Edits to a nanobody designed against a DUF6482 family protein

Target, a DUF6482 family protein from Alteromonadaceae (possibly a single domain): MRYKLSVVVSKQVSIDLLEVQSFESNVYLVKLTINGVEGLLYGDTDSPVRFMSANQIRETFENNAIQDAYLIHQSYYDEMIGNPPSANEPMRIPFSMSLPY

Starting nanobody (VHH): EVQLVESGGGLVRAGGSLRLSCAASLRIPIRSIVAFGWFRQDPGKEREFVAAIRWKSGGTSYPDSVKGRFTISKDNARNAVYLQMNNLKPEDTAVYYCAVGYIFSRDPEYYEYWGQGTQVTVSS

This is the structural model for those sequences.
């Protein structure tokens, strides 16, 4: 499932779960669950939206109601060798949607 | 839906100044807008980032090529942004586009709405 950024934000869609996926240094992806349906956040391209900081995500979704949010660290090493990381579960950390300001 | 109208372009000698204006003609998504940006495009090239401003806080971003010469500013009451361009050089010649988006970014991919552009020509 793909969620379009402009629709989610402009219509202030209620979000059940927002997951910040740490991908590389200074690159974050966002996965949304809305009414039990999970999907990555996309813009107008065939690529997921790339955020450059956690604060960009908080800023973008400031006006959406978000039930829960987490930061997920994923391992590139396990993906590169082609095996599911059964022994290395992704770390899930509560993610505050509050802006520091 | 948002429509953006640029104005203020023209012909100017090198070393001169111009002030571009951009106004949003519709207001429905303005509460969700995070960024206004200015981009420029030479014939046959990709759009180049020129300036952006955070709509709410007023924080700004510029590439090194224009930093110190160009200033973006906003007027929230008029749903408008401005680009003051000083010490213009022939390489600043381009069509200048105003854009708005939901992410504060230098990447034109993340801007949802675009104006039609205004020509700036800088003669030597």

The site comprised the target's helical residues Leu5, Ser6, Val9, Ser10, Gln56, Glu59 and Thr60 and its loop residues Gln12, Asp44, Thr45, Val49, Arg50, Phe51, Glu62 and Asn63. In the starting model, CDR1 lay by Val9, Glu59 and Asn63, CDR2 formed salt bridges with Glu59 and Glu62, and CDR3 covered Leu5, Phe51 and their surroundings. Numbering is sequential along each chain and follows no antibody scheme.

Nothing was tested in the laboratory; all structures and binding effects are predictions. Each trial edited the best design so far, termed the baseline, and was compared with it.

Trial 1. With S32T, predicted affinity increased greatly. Ser32 in CDR1 had touched target Val9 and hydrogen-bonded to its backbone. Thr32 lacked that bond but rested against Val9, Ser10 and Gln12, and binder Ile28 also came into contact with Ser10. Threonine's extra methyl group probably gave a closer fit to this end of the helix. The variant became the baseline.

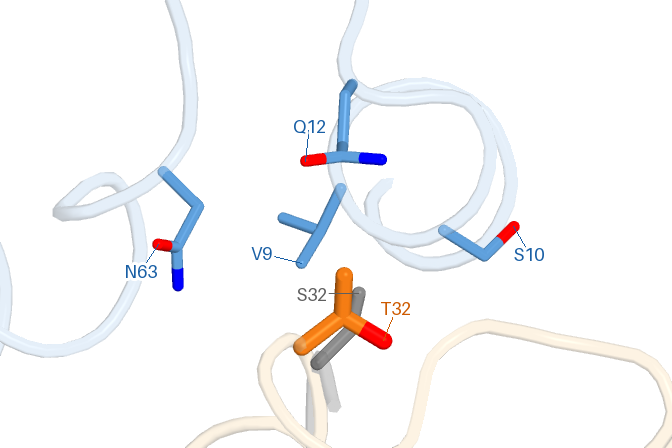
S32T beside target Val9, Ser10, Gln12 and Asn63, with the old side chain in gray, the new one in orange and target residues in blue. These views use one predicted model apiece and draw its polar contacts as dashes; the description keeps to bonds found in a majority of the models.

Trial 2. Y110K was computed to be favorable. In CDR3, both Tyr110 and Lys110 hydrogen-bonded to the backbone of target Arg50, so the contacts did not explain the gain. A flexible amine may reach a backbone carbonyl more easily than a hydroxyl on a rigid ring. The edit was carried forward.

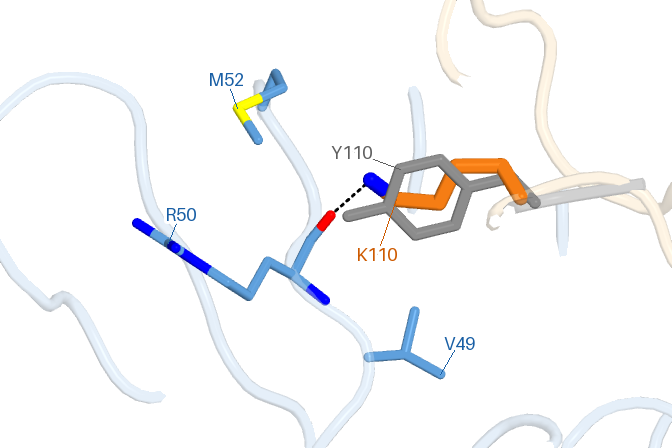
Y110K beside target Val49, Arg50 and Met52.

Trial 3. The I103V variant was expected to be a much weaker binder. Ile103 in CDR3 had nestled against target Leu5, Phe51 and Gln56, whereas the variant could not be placed reliably on the target. Valine is one carbon shorter and may have left this largely hydrophobic patch underfilled. Ile103 was retained.

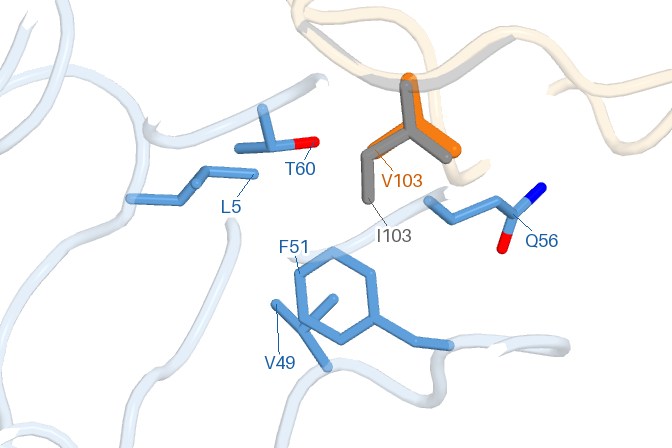
I103V overlaid on the baseline pose, with target Leu5, Phe51, Gln56 and Thr60.

Trial 4. Predicted affinity decreased sharply with K56Y. Lys56 in CDR2 had formed a salt bridge with target Glu62, which a neutral tyrosine cannot do, and no dependable binding mode emerged. The charge pair was probably important, although the ring's bulk may also have interfered. The edit was discarded.

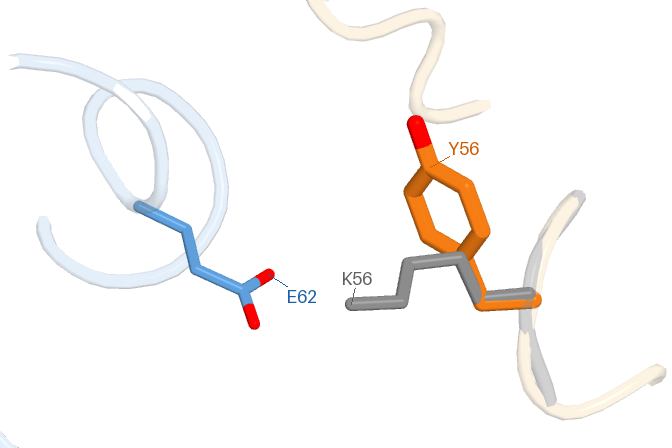
K56Y overlaid on the baseline pose, with target Glu62.

Trial 5. E112T gave a far poorer predicted binder. Glu112 in CDR3 had contacted target Ser6 while lying close to the similarly charged Asp44. Removing its charge might have relieved repulsion, yet the variant's position on the target became uncertain. The contacts offered no clear reason, and Glu112 stayed.

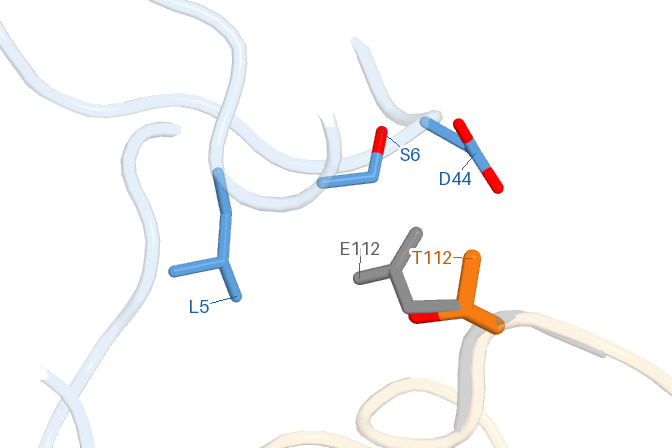
E112T overlaid on the baseline pose, with target Leu5, Ser6 and Asp44.

Trial 6. R54N/I103L was computed to be highly unfavorable. Arg54 in CDR2 had made a salt bridge with target Glu59, and Ile103 had met Leu5, Phe51 and Gln56; the variant yielded no trustworthy complex. Asparagine is short and uncharged, while leucine matches isoleucine in size but branches differently. Either change could have been responsible, and neither was kept.

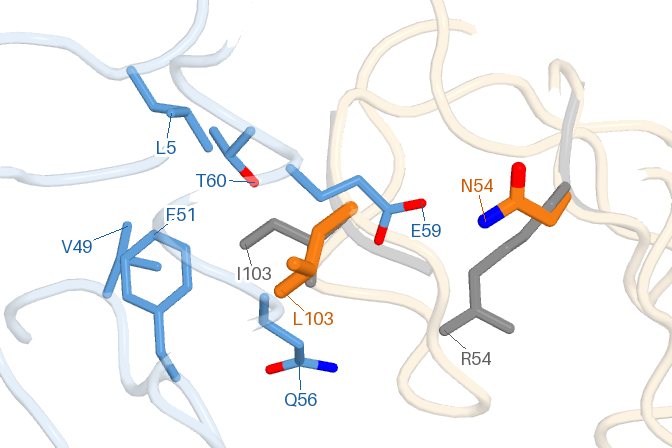
R54N/I103L overlaid on the baseline pose, with target Leu5, Phe51, Gln56 and Glu59.

Trial 7. I28A/Y102N caused a large decrease in predicted affinity. Ile28 in CDR1 had touched target Ser10, and Tyr102 in CDR3 had lain across Leu5, Ser6 and Val9, with a backbone hydrogen bond to Thr60. No convincing pose remained. Both edits removed nonpolar surface facing the same helix, a plausible cause, but their effects could not be separated. The baseline was unchanged.

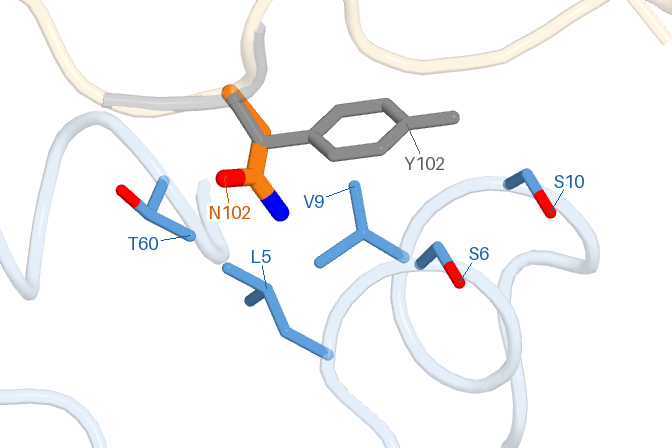
Y102N, from the I28A/Y102N variant, overlaid on the baseline pose with target Leu5, Ser6, Val9, Ser10 and Thr60.

Trial 8. I103Q was expected to bind much more weakly. It put a polar amide where isoleucine had met target Leu5, Phe51 and Gln56, and the docking became unreliable. Together with the valine result, this suggested that the patch required both nonpolar character and a close fit. Isoleucine was again retained.

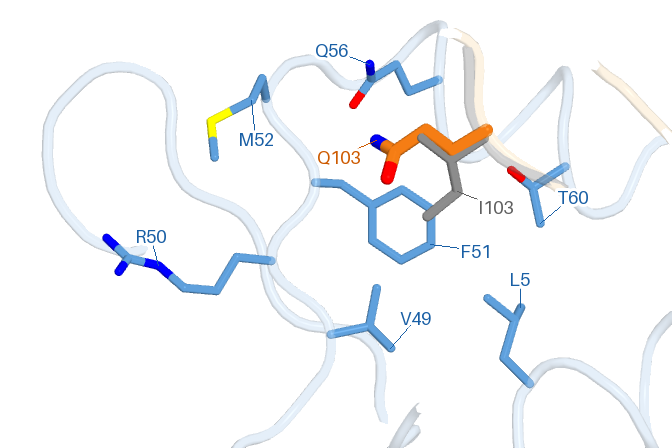
I103Q overlaid on the baseline pose, with target Leu5, Phe51, Gln56 and Thr60.

Trial 9. The T32M/Y102F variant was a much poorer predicted binder. In this baseline, Thr32 had leaned on target Gln12, and Tyr102 had covered Leu5, Ser6 and Val9; the variant had no well-defined placement. Methionine may have been too long for the space at position 32, but phenylalanine simultaneously removed a hydroxyl, so this trial could not identify the cause. The pair was dropped.

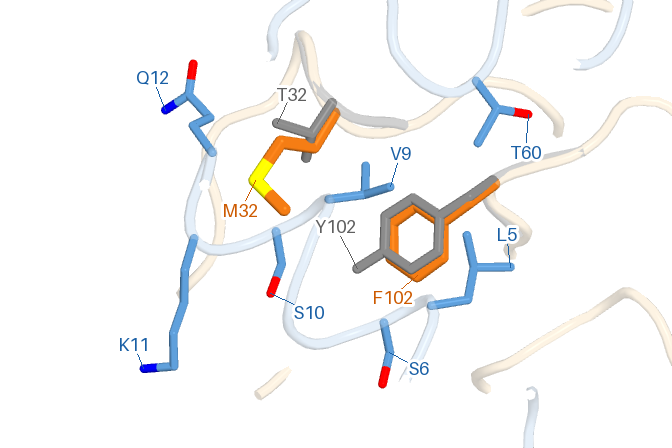
T32M/Y102F overlaid on the baseline pose, with target Leu5, Ser6, Val9, Ser10 and Gln12.

Trial 10. The reversion T32S was computed to be strongly unfavorable. Ser32 touched target Val9 where Thr32 had touched Gln12, the nanobody shifted, and binder Arg31 lost a hydrogen bond to Gln12. This mirrored trial 1, now with Lys110 present, and suggested that threonine's methyl group helped to seat CDR1. Thr32 remained.

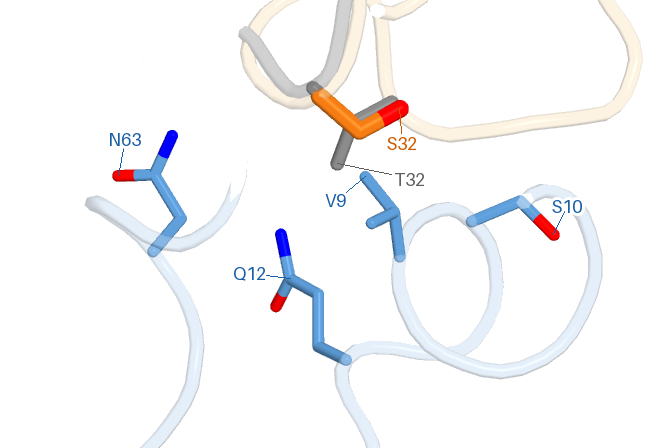
T32S beside target Val9, Ser10, Gln12 and Asn63.

Trial 11. Y102L decreased predicted affinity substantially. Tyr102 had spanned target Leu5, Ser6 and Val9 and bonded to Thr60 through its backbone, but the leucine variant found no reliable pose. Hydrophobicity alone appeared insufficient, perhaps because a flat ring covers this helix face better than a branched chain. The edit was not adopted.

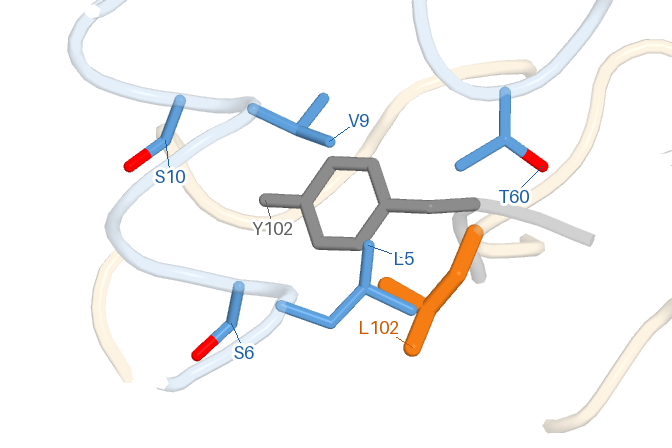
Y102L beside target Leu5, Ser6, Val9, Ser10 and Thr60.

Trial 12. K110Y/E112V was expected to be a weaker binder. Tyr110 kept the hydrogen bond to the backbone of target Arg50 and added contact with Val49. Val112 still touched Ser6, without the like-charge pairing with Asp44, and binder Glu109 gained a salt bridge to Arg50. These apparent gains did not explain the decrease. It was consistent with trial 2, although valine's share was unknown. Both edits were set aside.

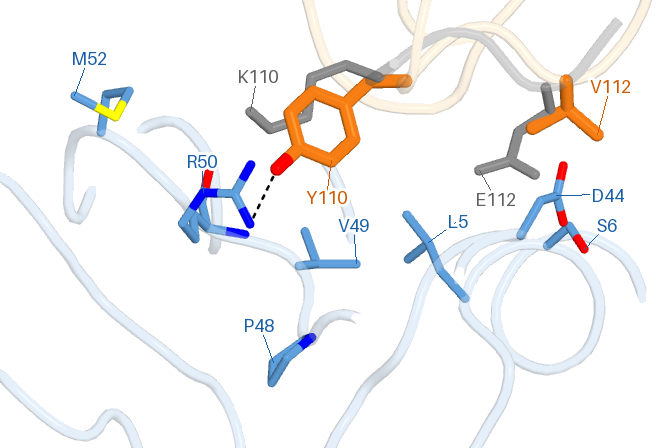
K110Y/E112V beside target Ser6, Asp44, Val49 and Arg50.

Trial 13. For R54Y, the computed effect was very unfavorable. Tyrosine could not reproduce the salt bridge from Arg54 to target Glu59, and the arrangement of the complex was left unresolved. As at position 56, an aromatic ring seemed a poor substitute for a basic side chain facing a glutamate. Arg54 was kept.

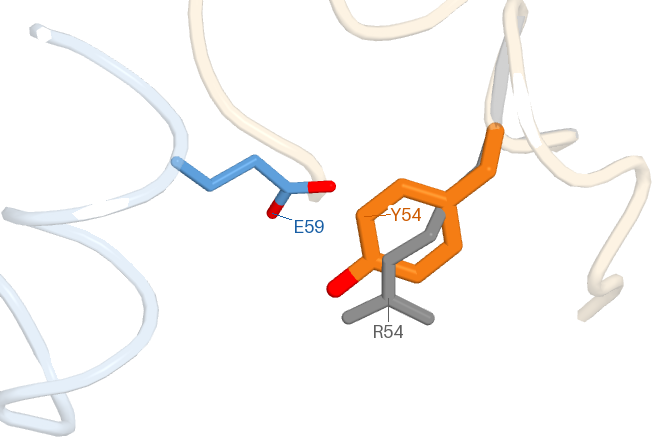
R54Y overlaid on the baseline pose, with target Glu59.

Trial 14. A far poorer predicted binder resulted from K110D. Lys110 had hydrogen-bonded to the backbone of target Arg50, and the variant could not be positioned with any certainty, despite offering a charge opposite to that arginine's. Unlike lysine and tyrosine, aspartate is short and normally cannot donate a side-chain hydrogen bond, which may explain the loss. Lysine was retained.

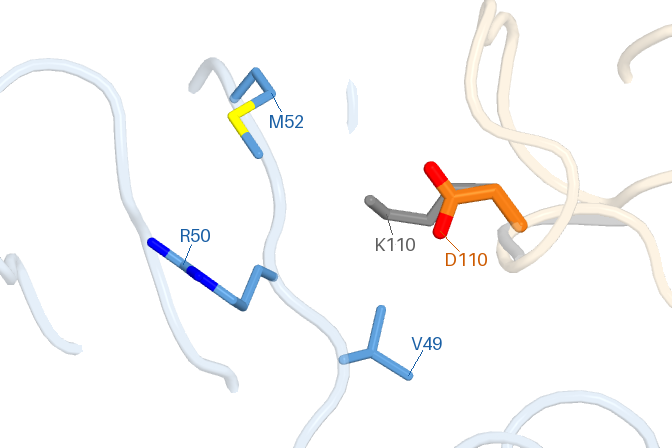
K110D overlaid on the baseline pose, with target Val49, Arg50 and Met52.

Trial 15. Predicted affinity increased with R31S/Y102F. In CDR1, Ser31 preserved the backbone hydrogen bond to target Asn63 but gave up Arg31's other contact with Asn63 and its hydrogen bond to Gln12. Phe102 maintained tyrosine's contacts with Leu5, Ser6, Val9 and Thr60 and added Ser10. The ring may have settled more closely against the helix, but neither edit was tested alone. Phenylalanine's compatibility here pointed to methionine as the likelier problem in trial 9. The variant became the baseline.

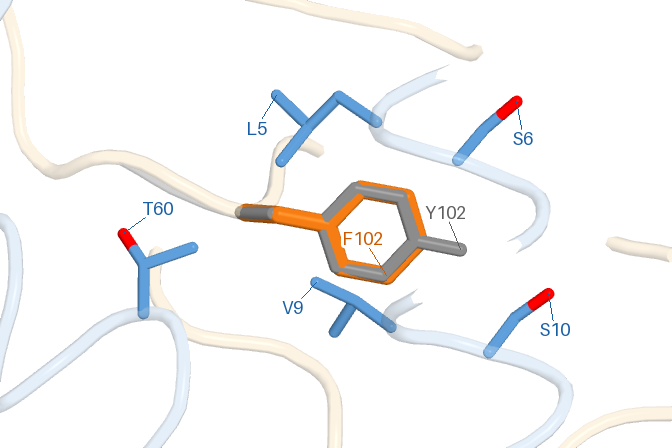
Y102F, from the R31S/Y102F variant, beside target Leu5, Ser6, Val9, Ser10 and Thr60.

Trial 16. S31P/R54K was expected to be a considerably weaker binder. Pro31 retained the backbone hydrogen bond to target Asn63, and Lys54 both touched Glu59 and preserved the salt bridge, but binder Val34 lost contact with Glu59. Proline may have constrained CDR1, or lysine may have held the glutamate differently from arginine's broader guanidinium group. The two possibilities could not be distinguished, and the edits were rejected.

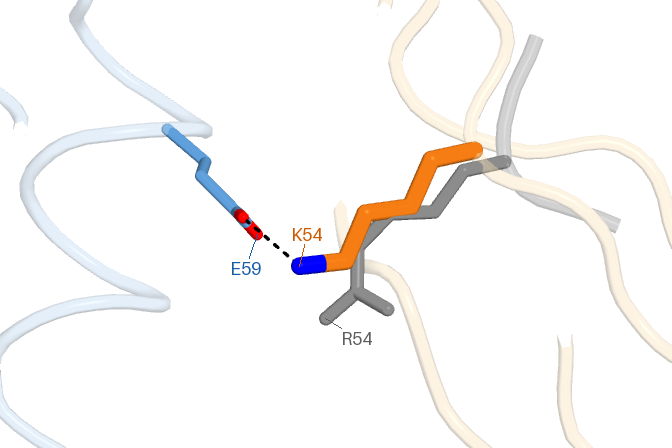
R54K, from the S31P/R54K variant, beside target Glu59.

The best design overall came from trial 15 and carried R31S/S32T/Y102F/Y110K. It was expected to be a much stronger binder than the starting nanobody, and its interface was modelled with confidence.

Final nanobody: EVQLVESGGGLVRAGGSLRLSCAASLRIPISTIVAFGWFRQDPGKEREFVAAIRWKSGGTSYPDSVKGRFTISKDNARNAVYLQMNNLKPEDTAVYYCAVGFIFSRDPEKYEYWGQGTQVTVSS

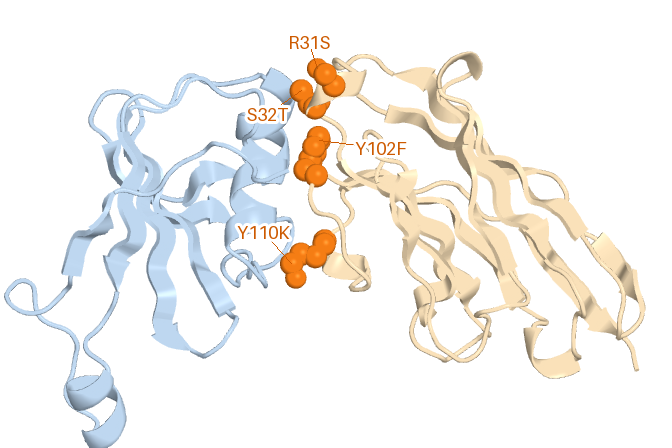
The whole final complex, with the target in pale blue, the binder in pale orange and side chains that differ from the start as orange spheres.

For this target, the predictions favored a closely fitted nonpolar center flanked by basic side chains. In CDR3, they favored an aromatic ring at position 102 over target Leu5, Ser6, Val9 and Ser10, and isoleucine at 103 against Leu5 and Phe51. Position 110 was best served by a long hydrogen-bond donor, lysine ahead of tyrosine, directed at the backbone of Arg50. In CDR2, Arg54 and Lys56 were preferred opposite target Glu59 and Glu62. In CDR1, threonine suited position 32 beside target Val9, Ser10 and Gln12. The backbones of binder residues 31, 102 and 104 added hydrogen bonds to target Asn63, Thr60 and Gln56, respectively, and position 31 did not appear to need a long side chain.

The predictions disfavored serine at 32, tyrosine at 54 or 56, leucine at 102, valine or glutamine at 103, and aspartate at 110. They also favored keeping Glu112 despite the nearby target Asp44. Ala28, Pro31, Met32, Asn54, Lys54, Asn102, Leu103 and Val112 appeared only in unfavorable pairs, so the evidence against each was less direct.